Substitutions in a nanobody against nitrogen regulatory protein P-II

A phenylalanine on a helix is the landmark of this site on nitrogen regulatory protein P-II from Pirellulaceae. The same helix carries a lysine and some small residues, with strands and loops nearby. Nothing here was tested at the bench: the structures and all changes in binding are a model's predictions.

Target sequence: MFTTKNARRVTIVMDAALKGFMLEKLSELGVRSYSFMNCHGQGHHAVTGDLYNGDDLLRLEIVTTTEIGAKILDWIHAAQFAQLSQYALFAYADHVEVDERDQSFRAAQ

Starting nanobody: QVQLVESGGGLVQAGGSLRLSCAASGFDKDPDIMYWYRQAPGKEREWVAAIDKEGKWQEYADSVKGRFTISRDNAKNTVYLQMNSLKPEDTAVYYCYVDGKSEYWGQGTQVTVSA

Structure prediction before any mutation:
Amino acid sequence: MFTTKNARRVTIVMDAALKGFMLEKLSELGVRSYSFMNCHGQGHHAVTGDLYNGDDLLRLEIVTTTEIGAKILDWIHAAQFAQLSQYALFAYADHVEVDERDQSFRAAQ
Amino acid sequence: QVQLVESGGGLVQAGGSLRLSCAASGFDKDPDIMYWYRQAPGKEREWVAAIDKEGKWQEYADSVKGRFTISRDNAKNTVYLQMNSLKPEDTAVYYCYVDGKSEYWGQGTQVTVSA
């Protein structure tokens, strides 16, 4: 029998052009581990409601602590209504269980 | 073929200024966000600045805020980095970068700041 602990999985879908800036900002917030995938999709901009449908999107996944996950969401919510308002940007989080011993799930100090 | 060509590097004394340029060519569409990165000897490449396609927003690494200014001239597909109040810690090879489905890096230009 293995022991688990609660973590947050943050998912960010965004214009691929944002990758460099997003990775730097996430590092500043304490993110150490993440994965990317290219994706295609359709949606509406958070600010304008304008349609976007594109093949130049990235899906970024981060498993982290609940504290860092909240910081990520707070920052993205502010930025998407400010300097990033013209980009496709969408983020959400859910609760996941991870192995208590797993070192890949660690906050940066 | 896609090319990013940096220029404007050189040797300067601390407190001095340099202006870097990066000319972009060969893209099917104009590049969106353009970036500056730098790499000091023995260190990992680090982000310095970014500017959006229309020049409406710019962002900077904390270590260069207030000293460096990124700008672009879309008629020339060129991004600039004005570096003021240079410090020895700014010594690095500076790279222009464009992100998307593919990653494009320039060859780099050396900036050396002497004490």

Residues are numbered sequentially along each chain, not by an antibody scheme. The starting nanobody gathers Tyr35, Trp47, Trp57 and Glu59 around that landmark, the target's Phe21. Each mutant carries one substitution in the nanobody and is compared with the template, the highest-ranking design up to that point, which is initially the starting sequence.

1. Problem: What happens when Asp99 in CDR3 is changed to Trp? Solution: Predicted binding is essentially unchanged. Asp99 lies against the target's Lys19, forms a salt bridge with it and hydrogen-bonds to the backbone of Gly20. Tryptophan gives up the charge for a large ring, but the mutant cannot be placed reliably, so whether the ring compensates is unknown. The template stays.

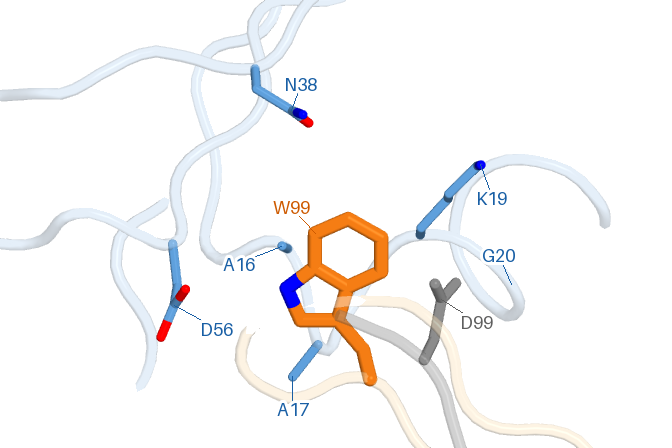
Asp99 to Trp near Lys19, Gly20 and Asn38, with the old side chain in gray, the new one in orange and target residues in blue. Here and below, any dashes link polar atoms that lie close in one sampled model; some don't hold up in repeat predictions, and the text doesn't count them.

2. Problem: How does Asp52 to Tyr, in CDR2, fare? Solution: It is predicted to be harmful and is dropped. Asp52 hydrogen-bonds to Gln86 in a target loop. The mutant's position on the target is uncertain, but a plausible reading is that the long aromatic side chain cannot reproduce a bond made by a short carboxylate.

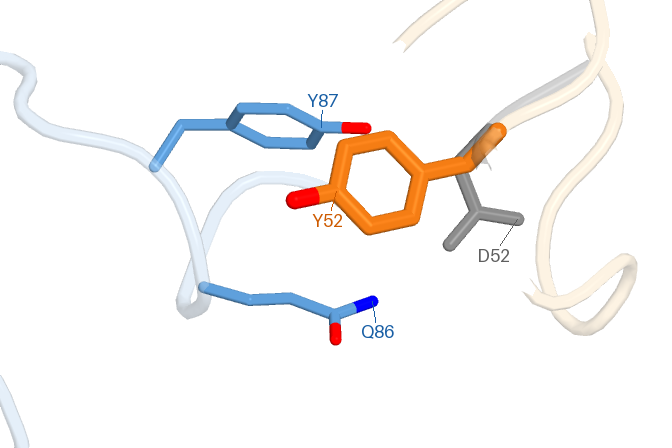
Asp52 to Tyr, superimposed on the template's pose, with the target's Gln86 and Tyr87.

3. Problem: What follows from Tyr35 to Asn, in CDR1? Solution: The mutant ranks about level with the template, which is retained. Tyr35 rests on the target's Gly20 and Phe21 and hydrogen-bonds to the backbone of Ala17, Gly20 and Phe21. Asparagine is polar but much shorter, and its placement is unresolved. The contacts do not explain why losing so well-connected a ring costs so little.

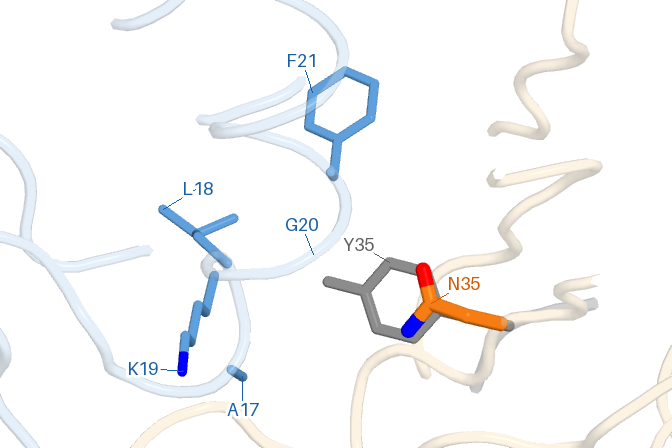
Tyr35 to Asn beside target residues Ala17 through Phe21.

4. Problem: What is the effect of Asp52 to Leu, in CDR2? Solution: Predicted binding is reduced, so Asp52 remains. Leucine is close to aspartate in shape, yet its side chain cannot hydrogen-bond to the target's Gln86. No dependable pose emerges. Taken with the tyrosine mutant, this suggests that the position prefers a short polar group.

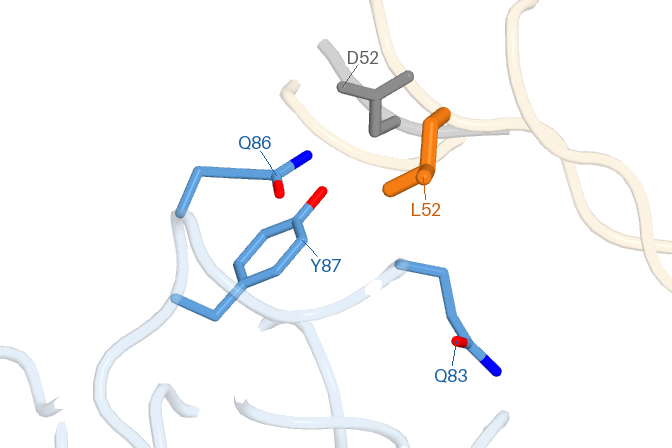
Asp52 to Leu with the target's Gln83, Gln86 and Tyr87.

5. Problem: How does the design respond to Glu103 to Tyr, in CDR3? Solution: The mutant ranks lower and is set aside. Glu103 forms a salt bridge with the target's Lys19, which a neutral tyrosine cannot do. The lost charge pairing is a likely cause, though the mutant's pose is too uncertain to confirm it.

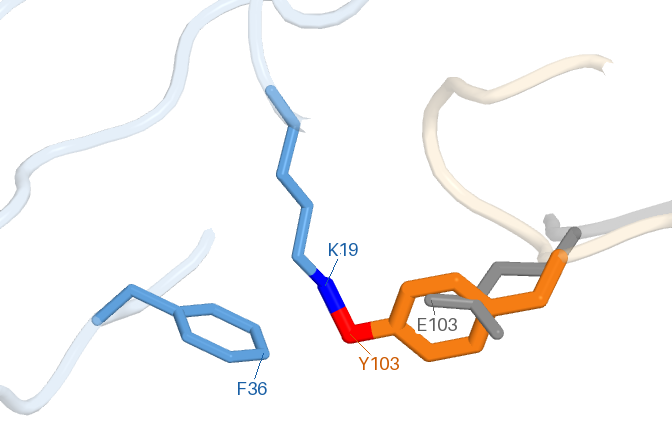
Glu103 to Tyr with the target's Lys19 and Phe36.

6. Problem: What does Glu54 to Met, in CDR2, do? Solution: It is predicted to be harmless, with no gain to justify a new template. Glu54 only grazes the target's Gln86, and methionine makes no lasting contact. A residue at the rim can probably exchange charge for hydrophobicity with little consequence.

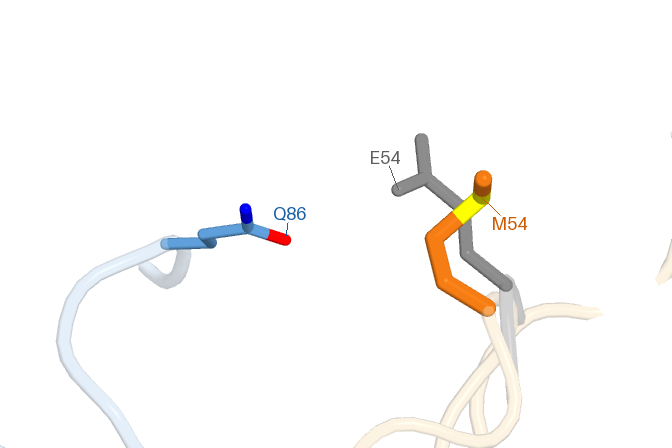
Glu54 to Met near the target's Gln86.

7. Problem: What comes of Ile33 to Ser, in CDR1? Solution: The modelled interface deteriorates, and Ile33 is kept. Its branched hydrocarbon nestles against the target's Ala17, Leu18 and Tyr87, a largely nonpolar patch. The mutant has no trustworthy placement, but a small, polar serine would presumably leave that patch poorly covered.

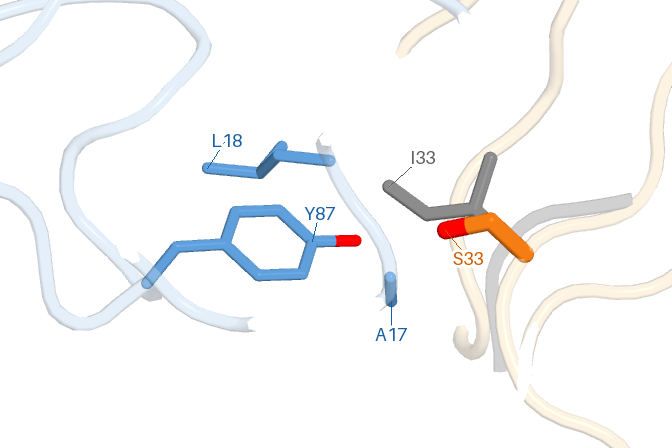
Ile33 to Ser, superimposed on the template's pose, with the target's Ala17, Leu18 and Tyr87.

8. Problem: Does Lys101 to Arg, in CDR3, make a difference? Solution: Predicted binding stays about the same, and so does the choice of template. Lys101 lies along the target's Asp55 and forms a salt bridge with it, while also making a backbone hydrogen bond with Asp56. Arginine preserves the positive charge, which may be enough, although its own contacts cannot be established.

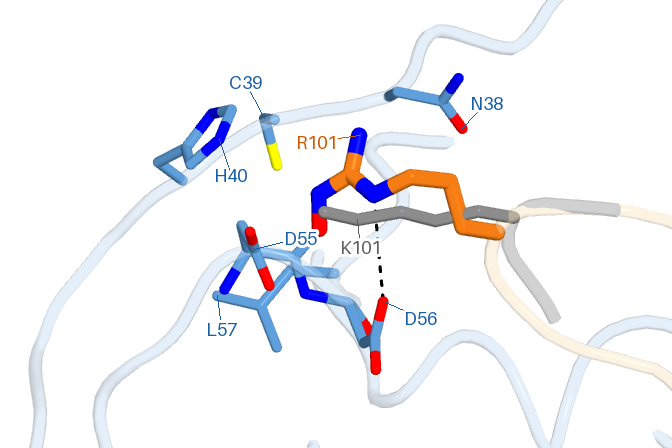
Lys101 to Arg with the target's Asn38, His40, Asp55 and Asp56.

9. Problem: How does Asp99 to Tyr, in CDR3, compare? Solution: The modelled interface improves, and this mutant becomes the template. Aspartate's salt bridge with the target's Lys19 and hydrogen bond to Gly20 disappear. In exchange, tyrosine settles against Ala16, Lys19 and Leu58 and hydrogen-bonds to Asn38. Since tryptophan brought no gain, the benefit probably depends on the fit of this particular ring and its hydroxyl, beyond bulk alone.

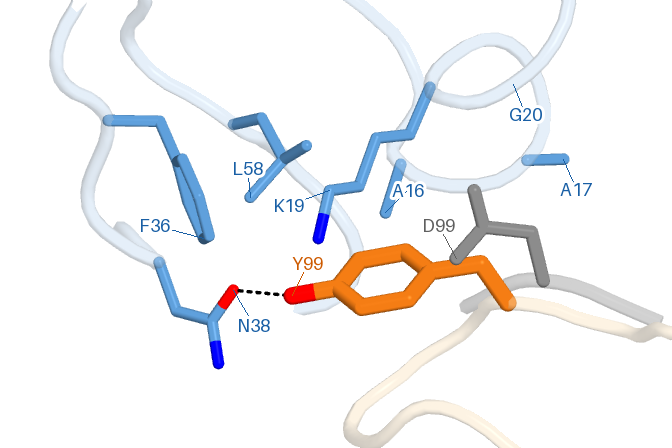
Asp99 to Tyr among the target's Ala16, Lys19, Gly20, Asn38 and Leu58.

10. Problem: With Tyr99 in place, what results from Glu103 to Asp, in CDR3? Solution: The ranking hardly moves, and Glu103 stays. In this template the glutamate only brushes the target's Lys19, whereas the shorter aspartate forms a salt bridge with it. That bridge brings no clear predicted advantage, perhaps because either acid already supplies a negative charge near the lysine.

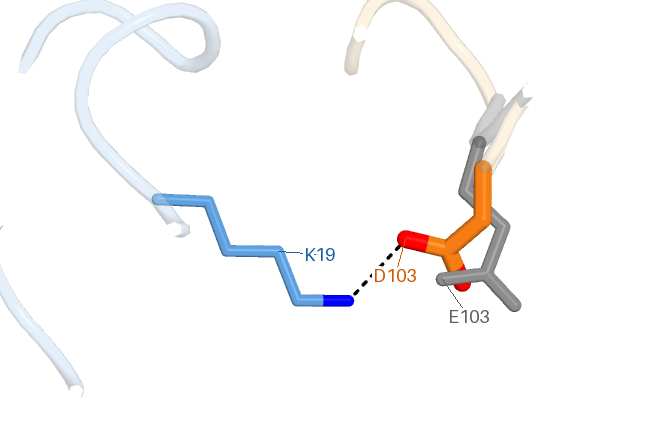
Glu103 to Asp with the target's Lys19.

11. Problem: What is the outcome of Trp57 to Leu, in CDR2? Solution: The substitution is predicted to be harmless, but it is not adopted. Tryptophan covers the target's Phe21, Gln83 and Leu84; leucine keeps Phe21 and Gln83 but no longer reaches Leu84. Elsewhere, the nanobody's Asp52 gains a hydrogen bond to Tyr87 and its Lys56 meets Gln86, while its Asp32 loses touch with Ala17 and its Lys101 stops leaning on Asp56. These changes may roughly cancel.

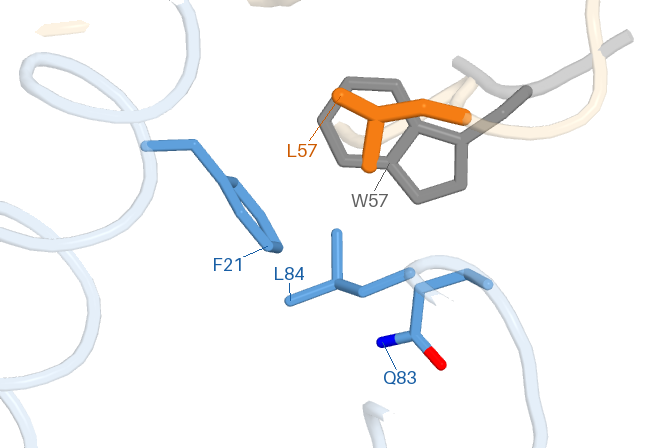
Trp57 to Leu with the target's Phe21, Gln83 and Leu84.

12. Problem: Where does Tyr35 to Arg, in CDR1, leave the design? Solution: Predicted binding is sharply reduced, and the mutant is discarded. The tyrosine sits tight against the target's helix at Gly20 and Phe21, bonding to its backbone. The mutant's arrangement is unclear. Because asparagine was tolerated in the earlier template, the trouble probably lies in fitting a long, charged side chain here, more than in losing the ring.

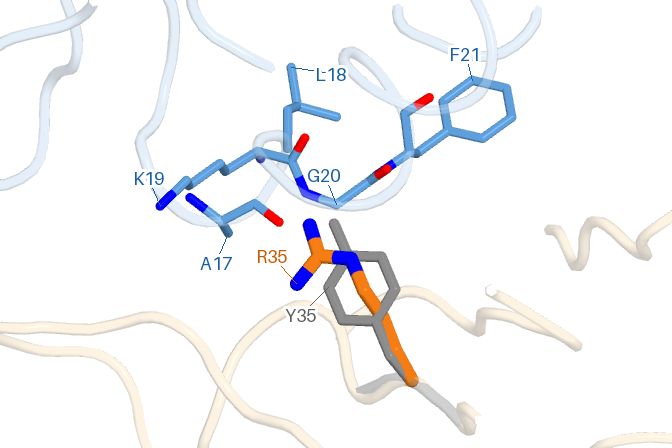
Tyr35 to Arg, superimposed on the template's pose, beside target residues Ala17 through Phe21.

13. Problem: What does the charge reversal Asp32 to Lys, in CDR1, produce? Solution: It is predicted to be helpful and joins Tyr99 in the template. Asp32 touches the target's Ala17 and Tyr87 and hydrogen-bonds to the latter. Lysine leaves Tyr87, keeps Ala17, lies against Asp15 and forms salt bridges with Asp15 and Asp55. The nanobody's Lys101 also ceases to rest on Asp56. Matching the target's acidic residues appears to outweigh these losses.

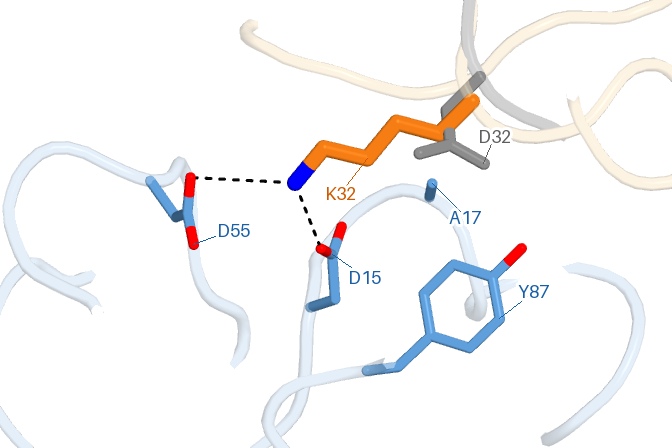
Asp32 to Lys with the target's Asp15, Ala17, Asp55 and Tyr87.

14. Problem: In the template carrying Lys32 and Tyr99, how does Lys101 to Arg perform? Solution: Predicted binding is effectively unchanged, so lysine remains. Here Lys101 forms a salt bridge with the target's Asp56 and a backbone hydrogen bond with Asn38. Arginine keeps the bridge and lies against Asp56, but lacks the bond to Asn38. The two bases seem interchangeable at this CDR3 position.

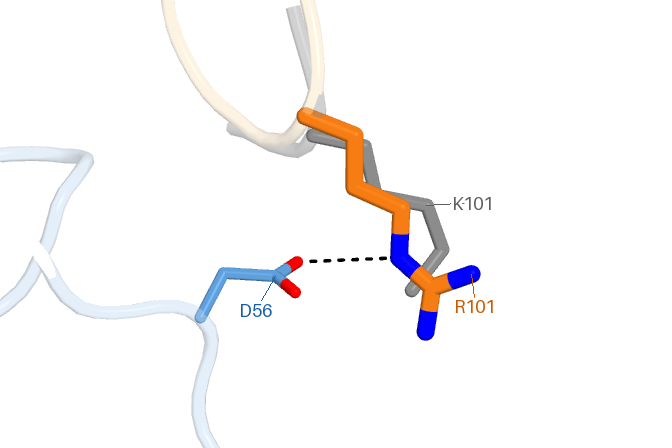
Lys101 to Arg with the target's Asp56.

15. Problem: What does Glu103 to Asp do in this same template? Solution: The mutant ranks about equal and is not carried forward. Both acids now form a salt bridge with the target's Lys19. Elsewhere, the bridges from the nanobody's Lys32 to Asp55 and from its Lys101 to Asp56 are lost, without an evident penalty. Given the tyrosine result, charge seems to matter more than length at position 103.

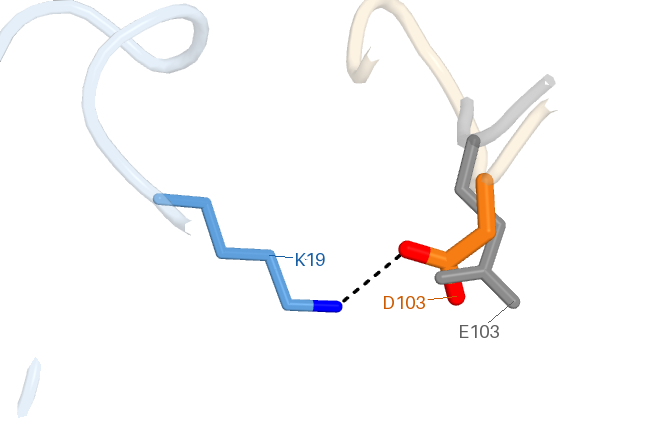
Glu103 to Asp beside the target's Lys19.

16. Problem: What happens with Ile33 to Tyr, in CDR1? Solution: The modelled interface deteriorates severely, and the template is left alone. Isoleucine fits against the target's Ala17, Leu18 and Tyr87, where a tyrosine ring may be too large, though the mutant cannot be positioned with any certainty. With serine also ranking lower, the patch appears to favor a medium-sized nonpolar side chain.

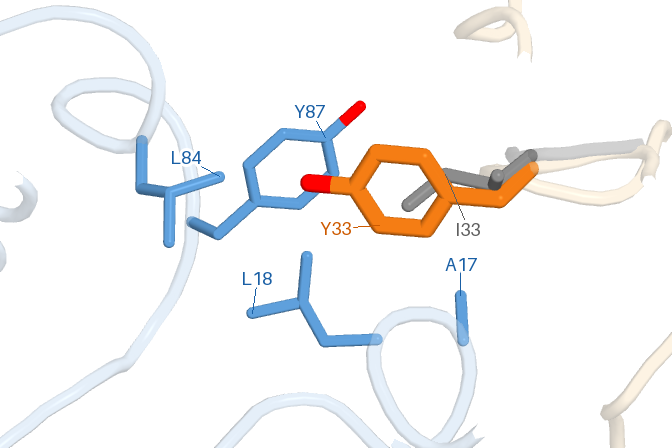
Ile33 to Tyr, superimposed on the template's pose, with the target's Ala17, Leu18, Leu84 and Tyr87.

17. Problem: How does Gly100 to Arg, in CDR3, turn out? Solution: Predicted binding is improved, and the mutant becomes the template. Glycine, having no side chain, scarcely meets the target's Ala16 and Asp56. Arginine lies against Asp56 and forms salt bridges with Asp55 and Asp56. Nearby pairings shift: the nanobody's Lys29 and Lys101 gain bridges to Asp55, while Lys32 loses its bridge to Asp55 and Lys101 its bridge to Asp56. The nanobody's Asp28 also comes close to Asp55, a potential repulsion. On balance, the added positive charge seems to suit this acidic loop.

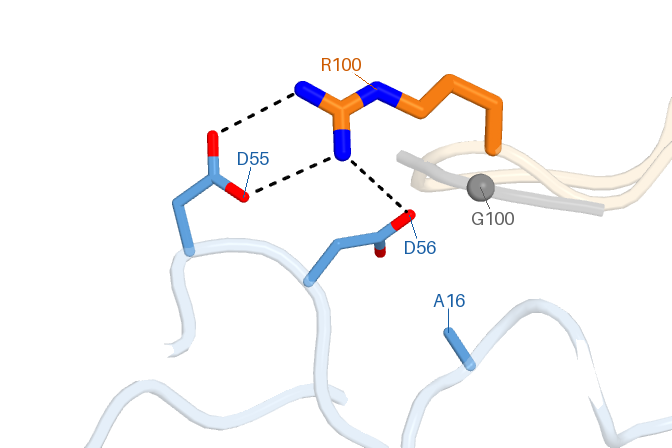
Gly100 to Arg with the target's Ala16, Asp55 and Asp56.

The best design overall combines Asp32 to Lys, Asp99 to Tyr and Gly100 to Arg. It ranks far higher than the starting nanobody, and its predicted interface is of moderate confidence.

Final nanobody: QVQLVESGGGLVQAGGSLRLSCAASGFDKDPKIMYWYRQAPGKEREWVAAIDKEGKWQEYADSVKGRFTISRDNAKNTVYLQMNSLKPEDTAVYYCYVYRKSEYWGQGTQVTVSA

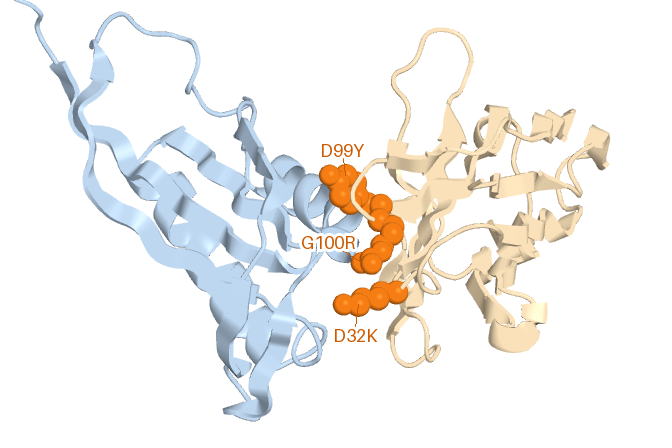
The whole final complex, with the target in pale blue, the nanobody in pale orange and the side chains that differ from the start as orange spheres.

What, then, does this target want from a binder? The predictions favor positive charge facing its Asp15, Asp55 and Asp56, supplied by Lys32 and Arg100 with support from Lys29 and from either lysine or arginine at 101. At position 99 they favor a tyrosine that lies against the target's Ala16, Lys19 and Leu58 and bonds to Asn38. Position 103 does best with an acid, of either length, near the target's Lys19.

Along the target's helix, the predictions favor a medium-sized nonpolar residue at 33, against Ala17, Leu18 and the loop residue Tyr87. The nanobody's Tyr35, Trp47, Trp57 and Glu59 surround Phe21, although asparagine at 35 and leucine at 57 are tolerated, and 47 and 59 are untested. Aspartate at 52 suits the target's Gln86, while position 54 appears permissive.

The substitutions to avoid, by these predictions, are above all arginine at 35 and tyrosine at 33, followed by serine at 33, leucine or tyrosine at 52, and tyrosine at 103.